Helical minibinders against a Daejeonella lipocalin-like protein

The binder covers a surface of β-strands and adjoining loops on a lipocalin-like domain-containing protein from Daejeonella. Leucines, an isoleucine and a tryptophan lie there among charged and polar side chains, and the 76-residue minibinder lays two helices across them. All the structures and binding effects described here are computed predictions, and none is measured.

Target sequence: MKSIIITLFISLTGTLSTFAQCEENAMLNTSKTNLADPSGEPIGVKDERTVLRFSKTAIMLNIDGVDRGELKIVSQSCNWTVPYKEGKSVIKAKLNDWDYTLTIEGKEGRVNLHVVKNESDDSILSMTVDKFEKMN

Starting binder: QKKKKKKDDDEEELINALFELLHYMFLLLQSLIQKLRSSGSDGSDEEEERAKALMKLYDRAFSAFLRYYRERRRRR

Predicted starting complex, target first:
């Protein structure tokens, strides 16, 4: 009886938390865009203000105050033990005909964003997140 | 020894400049595609083909840049 109740509660709570975090409108800001190889060795750095605005179905990309496109979300999974601070989201999205995988990870008081094209690219866009929060 | 270090610094500046150039190409391409698609869905077949061609060109240029960068790093 106790184990059945705990299992159901954990499953239901985990499901609700995952959907709520992924389905919430949110904003993510960065101030540097780093290109690195898969080993993490830096290739290039650009100072620019990037804003990603998340919705249920899309990510709006704004760079230095200019809207640069809309990524259409194909699938996503989220598991955040502390919303917007500790956990991980993995989002598969399309910008035009390019496929991207965005990974947001909060760990040890830091949030990082990694962006990889799904087709055979050996590079990772890596960004330390300045702000990641719920939007209304 | 000094010439070797200056050559390495010059190559790092070149690599960063090429990355910045490719980044500007990405931004311009996205702006162009947004304009093409905001003008309506009816007349966009030729525009969509041109956008896809430009995207392919960008992908080829970026892949060549990464290949150059990896070859440069292995010699170092």
């Amino acid at each position: 009886m106790k184990s059945i109740i705990i299992t159901l509660f954990i499953s239901l709570t985990g499901t609700l938390s995952t959907f709520a975090q992924c389905e919430e409108n949110a904003m993510l800001n960065t101030s540097k865009t780093n290109l690195a190889d898969p080993s993490g060795e830096p290739i290039g750095v650009k100072d620019e203000r990037t804003v990603l605005r998340f919705s249920k179905t899309a990510i709006m990309l704004n760079i230095d105050g200019v809207d640069r496109g809309e990524l259409k979300i194909v699938s996503q999974s989220c598991n955040w033990t502390v919303p917007y601070k500790e956990g991980k989201s993995v989002i598969k999205a399309k910008l035009n005909d390019w496929d991207y995988t965005l990974t947001i990870e909060g760990k040890e008081g830091r949030v990082n964003l990694h962006v990889v094209k799904n087709e055979s690219d050996d590079s990772i866009l890596s960004m330390t997140v300045d702000k990641f929060e719920k939007m209304n | 020894q000094k010439k070797k270090k200056k050559k390495d610094d010059d190559e790092e500046e070149l690599i960063n400049a090429l990355f910045e150039l490719l980044h500007y190409m990405f931004l311009l391409l996205q702006s162009l595609i947004q304009k093409l698609r905001s003008s309506g869905s009816d007349g966009s077949d030729e525009e969509e083909e041109r956008a896809k061609a430009l995207m392919k060109l960008y992908d080829r240029a970026f892949s060549a840049f990464l290949r150059y960068y990896r070859e440069r790093r292995r010699r170092r």

Every mutation is in the binder, and each mutant is compared with the parent sequence, meaning the best design up to that point.

F19E, in helix 1, sends computed binding sharply down. The phenylalanine rests on target L35 and G44, whereas the glutamate mutant cannot be reliably placed on the target. The likely cause is that a charge replaces a ring on a nonpolar patch, where nothing repays it for shedding water.

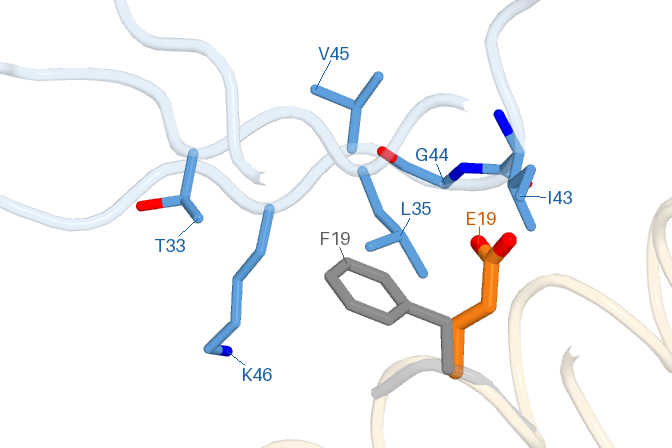
F19E laid onto the parent's pose near target L35 and G44, with the old side chain gray, the new one orange and target residues blue. Here and below, any dashes link polar atoms that lie close in one sampled model; the text counts only contacts that most of the models share.

With E20Q, the modelled interface improves greatly. The glutamate forms a salt bridge with target K46; the glutamine lies against that lysine and hydrogen bonds to the backbone of target V45. An amide can donate a hydrogen bond and is cheaper to bury than a carboxylate, which may explain the gain. Farther off, binder Y69 gains a hydrogen bond to target D37. E20Q is carried forward.

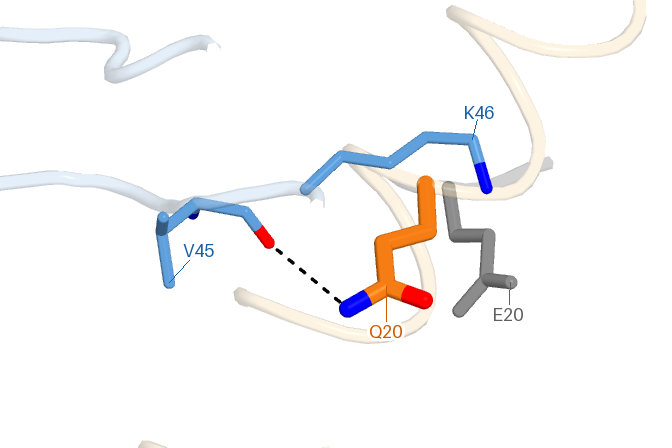
E20Q beside target V45 and K46.

L28F+D59F is strongly disfavored by the calculation, and no dependable complex emerges. Binder L28 only grazes target R68, but D59, in helix 2, hydrogen bonds to target W98 and pairs with target K117. Phenylalanine can do neither, making D59F the likelier culprit, though the two mutations are not separated.

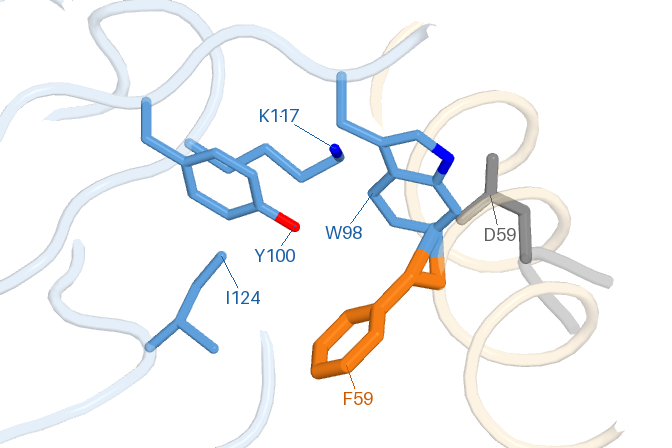
D59F with target W98, Y100 and K117.

L27G+Q34N leaves computed binding about where it was. Glycine gives up the leucine's packing on target I63 and R68 but keeps the main-chain hydrogen bond to that arginine. The asparagine bonds to the same arginine's backbone, which the glutamine scarcely reaches. Losses and gains may cancel, and the parent sequence stays.

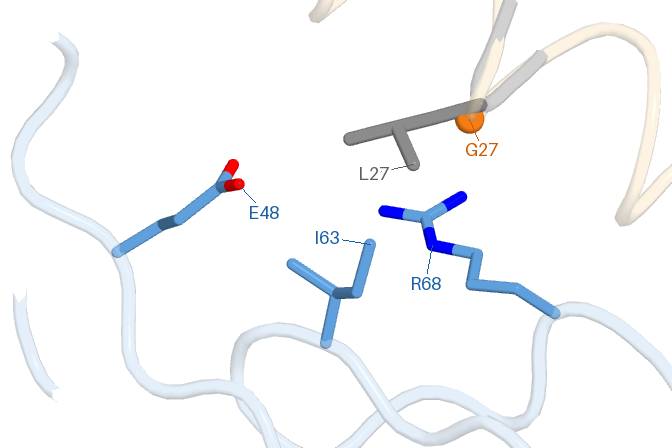
L27G near target I63 and R68.

Q20I+F65M is far inferior by the score. In the parent, binder Q20 bonds to the target V45 backbone and F65 leans on target I43. Isoleucine has no side-chain donor and methionine is more flexible than a ring, but without a trustworthy model of the mutant, the loss cannot be assigned to either.

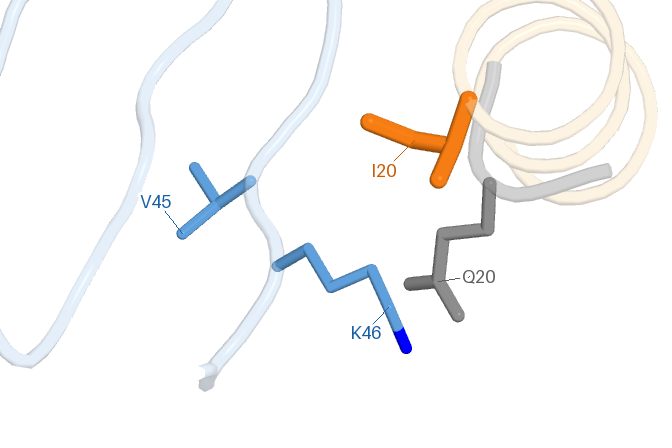
Q20I beside target V45 and K46.

E12Q+Q30V is expected to help. Binder E12 has no lasting contact, while Q12 hydrogen bonds to the backbone of target I43, so an amide again finds a strand's main chain. Valine at position 30 forfeits a hydrogen bond to target N96 but stays against target L95, a suitable partner for a nonpolar side chain. The credit cannot be divided, and both mutations join the parent sequence.

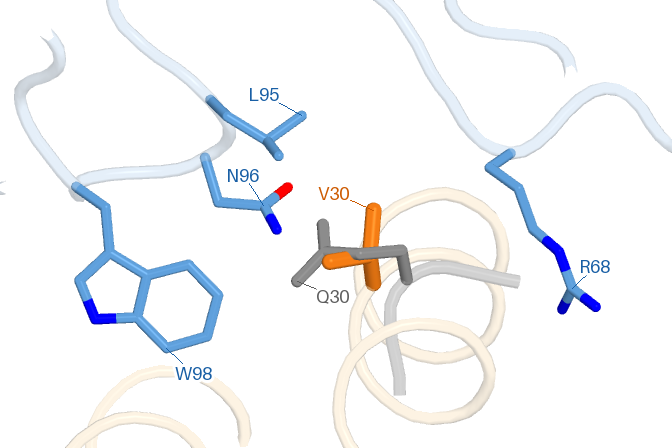
Q30V among target R68, L95, N96 and W98.

S31T makes no appreciable difference to the modelled interface. Serine and threonine both hydrogen bond to target R68, and the extra methyl group seems to add nothing. The serine stays.

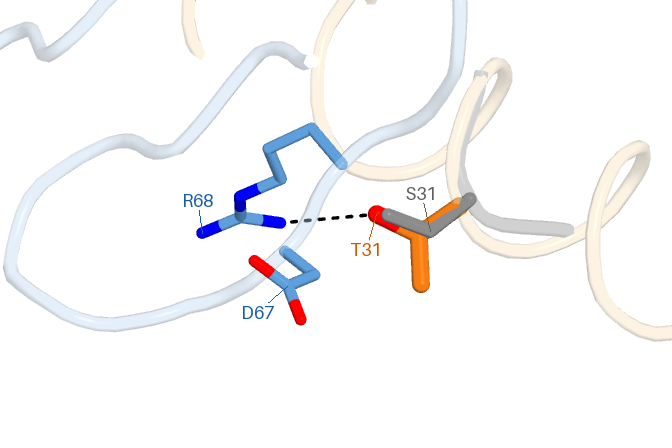
S31T next to target D67 and R68.

For F26M, the calculation shows no real preference. Methionine lies against target W98 as phenylalanine does, suggesting that nonpolar bulk suffices here without a ring. Other contacts come and go with little net effect, and the mutation is not kept.

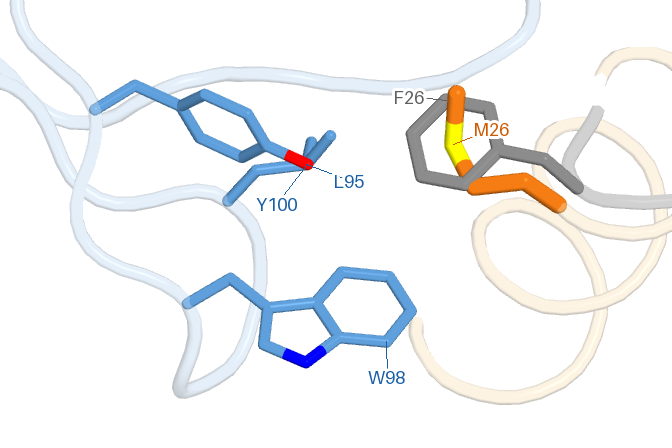
F26M with target L95, W98 and Y100.

Computed binding falls steeply with R37F+Y69F, which yields no credible bound model. In the parent, binder R37 pairs with target D97, and binder Y69 hydrogen bonds to target D37 while touching target I43. Each phenylalanine removes a polar partner from a loop aspartate, a plausible cost in either place.

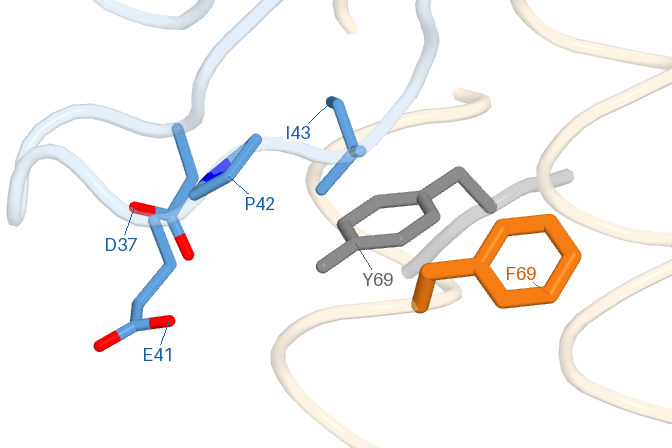
Y69F near target D37, E41 and I43.

F19W+R73Y is expected to hurt. Tryptophan keeps the phenylalanine's contacts with target L35, G44 and V45 and extends to target T33. Tyrosine, however, loses the arginine's salt bridge to target D37 and finds no stable replacement, and binder Y69 no longer rests on that aspartate. The weakened hold on the loop may be responsible, although the larger ring could also fit less well.

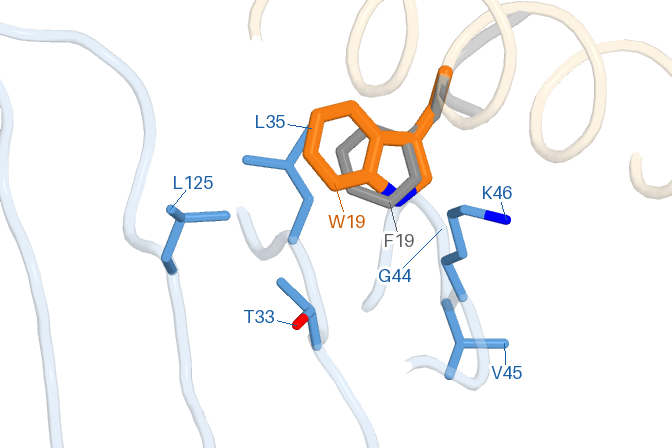
F19W over target T33, L35, G44 and V45.

Under D59W+R73Y, the modelled interface deteriorates badly, leaving no reliable placement. The parent's salt bridges from binder D59 to target K117 and from binder R73 to target D37 both become impossible. R73Y is compatible with a bound model in the previous mutant, so suspicion again falls on replacing D59 with an aromatic residue.

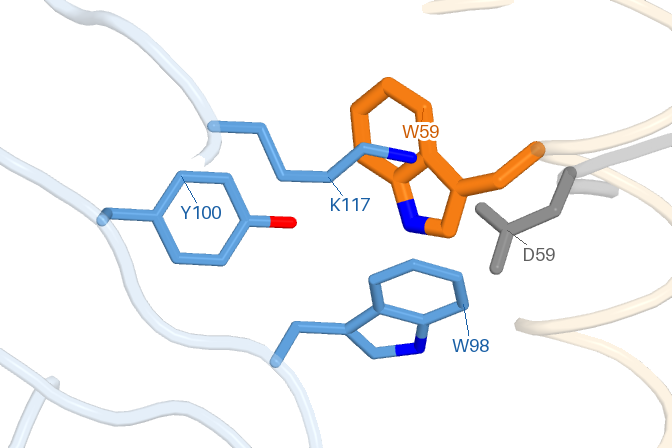
D59W with target W98, Y100 and K117.

The calculation heavily disfavors F19Y+Y58W. Tyrosine 19 preserves the phenylalanine's packing and adds a hydrogen bond to the target T33 backbone. Tryptophan 58 loses the contact that binder Y58 makes with target W98, and the bond from binder Y69 to target D37 also disappears. Helix 2 may be seated less well, though either mutation could contribute.

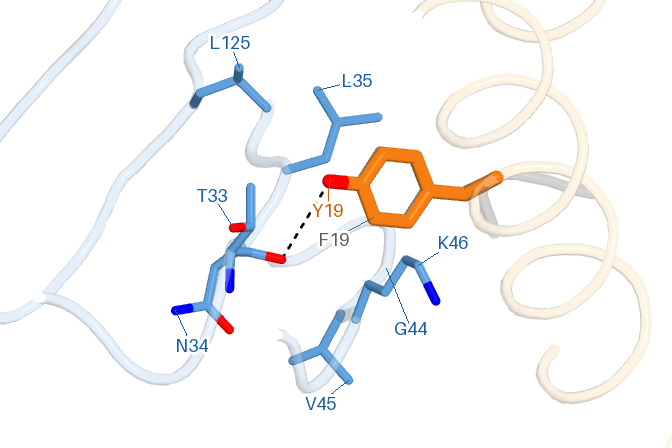
F19Y near target T33, L35, G44 and V45.

Computed binding goes up with L27G+K52D. The local contacts do not explain this: glycine leaves only glancing contact with target I63 and R68, and the aspartate puts a like charge near target D97, which the lysine just brushes. Elsewhere, binder F19 now reaches target L125, H23 reaches target T33 and F26 reaches target L61, while a few other contacts lapse. Removing the leucine may let helix 1 settle differently, but L27G brings no net gain alongside Q34N, so it cannot take sole credit. Both mutations are carried forward.

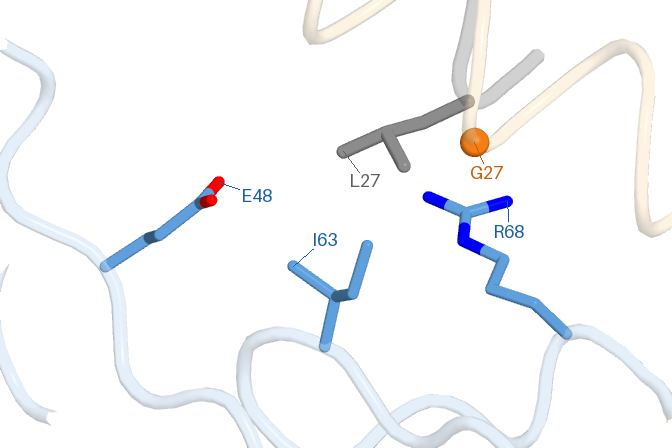
L27G with target E48, I63 and R68.

H23L+Q34N is level with the parent sequence by the score and is not adopted. Leucine keeps the histidine's packing on target T33 and K46 without its hydrogen bond to target E48, so that bond appears dispensable. Asparagine matches glutamine, touching target G69 and bonding to the target E70 backbone.

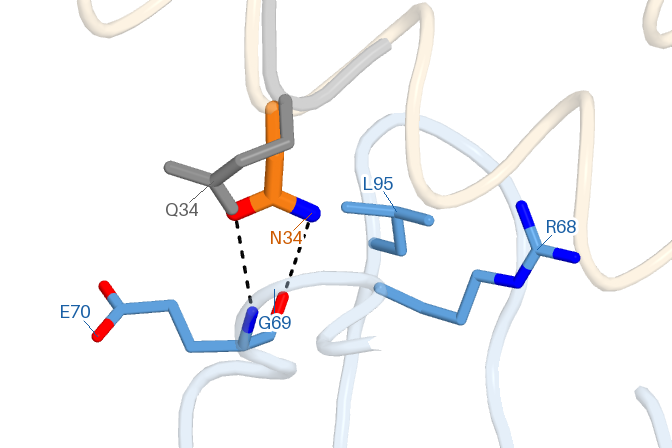
Q34N beside target R68, G69 and E70.

V30W+R73N is expected to hurt a great deal. Valine sits among target L61, R68 and L95, and tryptophan spreads further, onto target G69, E70 and L71. Asparagine loses the arginine's salt bridge to target D37 and its contact with target E41. Crowding at position 30, the missing charge at 73, or both could be responsible; touching more residues does not ensure a better fit.

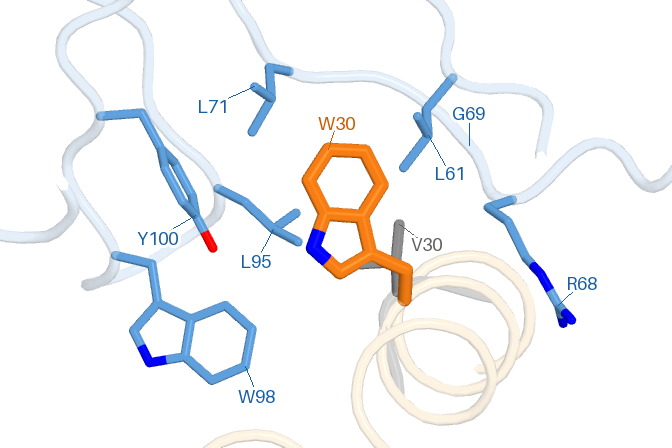
V30W among target L61, R68, G69, L71 and L95.

Q20G+R70H has little effect on computed binding, and the parent sequence stands. Binder R70 is only marginally in contact with target D122, so histidine has little to lose. Glycine drops the bond to the target V45 backbone and most contact with target K46, which binder F19 now touches. That bond is apparently not essential, and the earlier gain from E20Q may owe much to removing the glutamate.

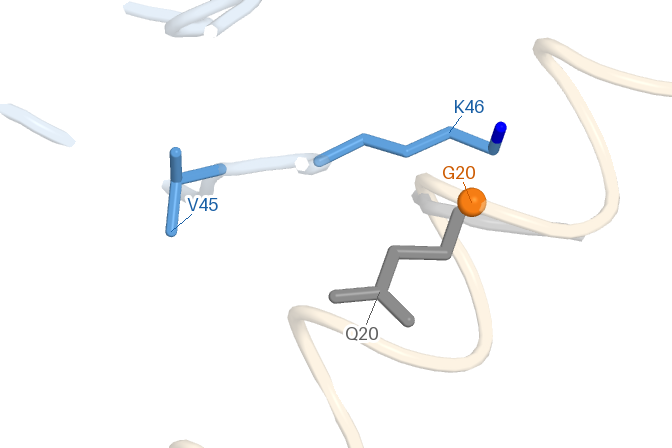
Q20G beside target V45 and K46.

With Q20A+G27L, the modelled interface deteriorates markedly. Alanine still touches target K46 but cannot bond to the target V45 backbone. Leucine regains its packing on target I63 and R68, while binder H23 and F26 lose the contacts with target T33 and L61 that arrived with L27G+K52D. Since glycine is tolerated at position 20, the returning leucine is the stronger suspect, perhaps propping the helix away, though it is not tested alone.

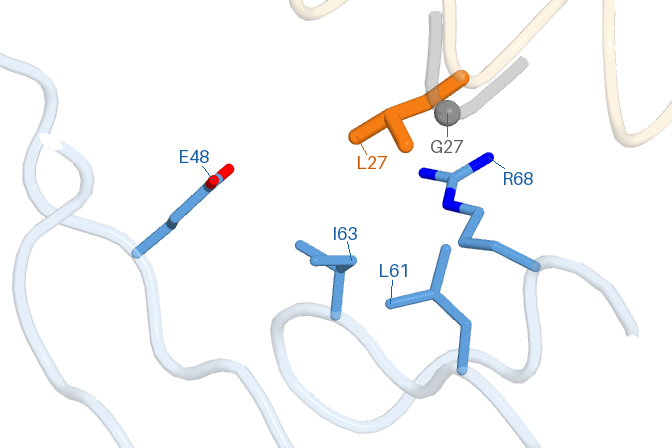
G27L with target L61, I63 and R68.

The best design overall carries E12Q+E20Q+L27G+Q30V+K52D. It is far superior to the starting binder by the score, and its interface is predicted with confidence.

Final binder: QKKKKKKDDDEQELINALFQLLHYMFGLLVSLIQKLRSSGSDGSDEEEERADALMKLYDRAFSAFLRYYRERRRRR

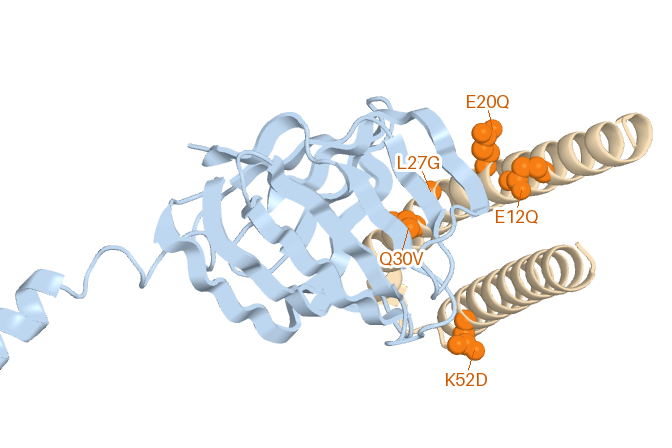
The final complex, with the target pale blue, the binder pale orange and the side chains that differ from the start as orange spheres.

For this target, the predictions favor nonpolar packing flanked by well-placed polar groups. Binder F19 covers target L35, G44, V45 and L125, and no replacement tried there does better. Target W98 is surrounded by binder F26, L29, M55 and Y58, with methionine also acceptable at 26. Where helix 1 passes target L61, R68 and L95, the favored combination is small: glycine at 27 and valine at 30. Along the strand from target I43 to K46, glutamine is preferred to glutamate at 20, and apparently at 12. Positions 23, 31 and 34 accept the similarly sized replacements tried.

On helix 2, the predictions favor keeping D59 for target W98 and K117, and Y69 and R73 for target D37, although that evidence comes from paired mutations. They argue against an acidic residue at 19 and, less certainly, against bulk at 27 or 30 and aromatic rings in place of the charged residues at 37, 59 and 73.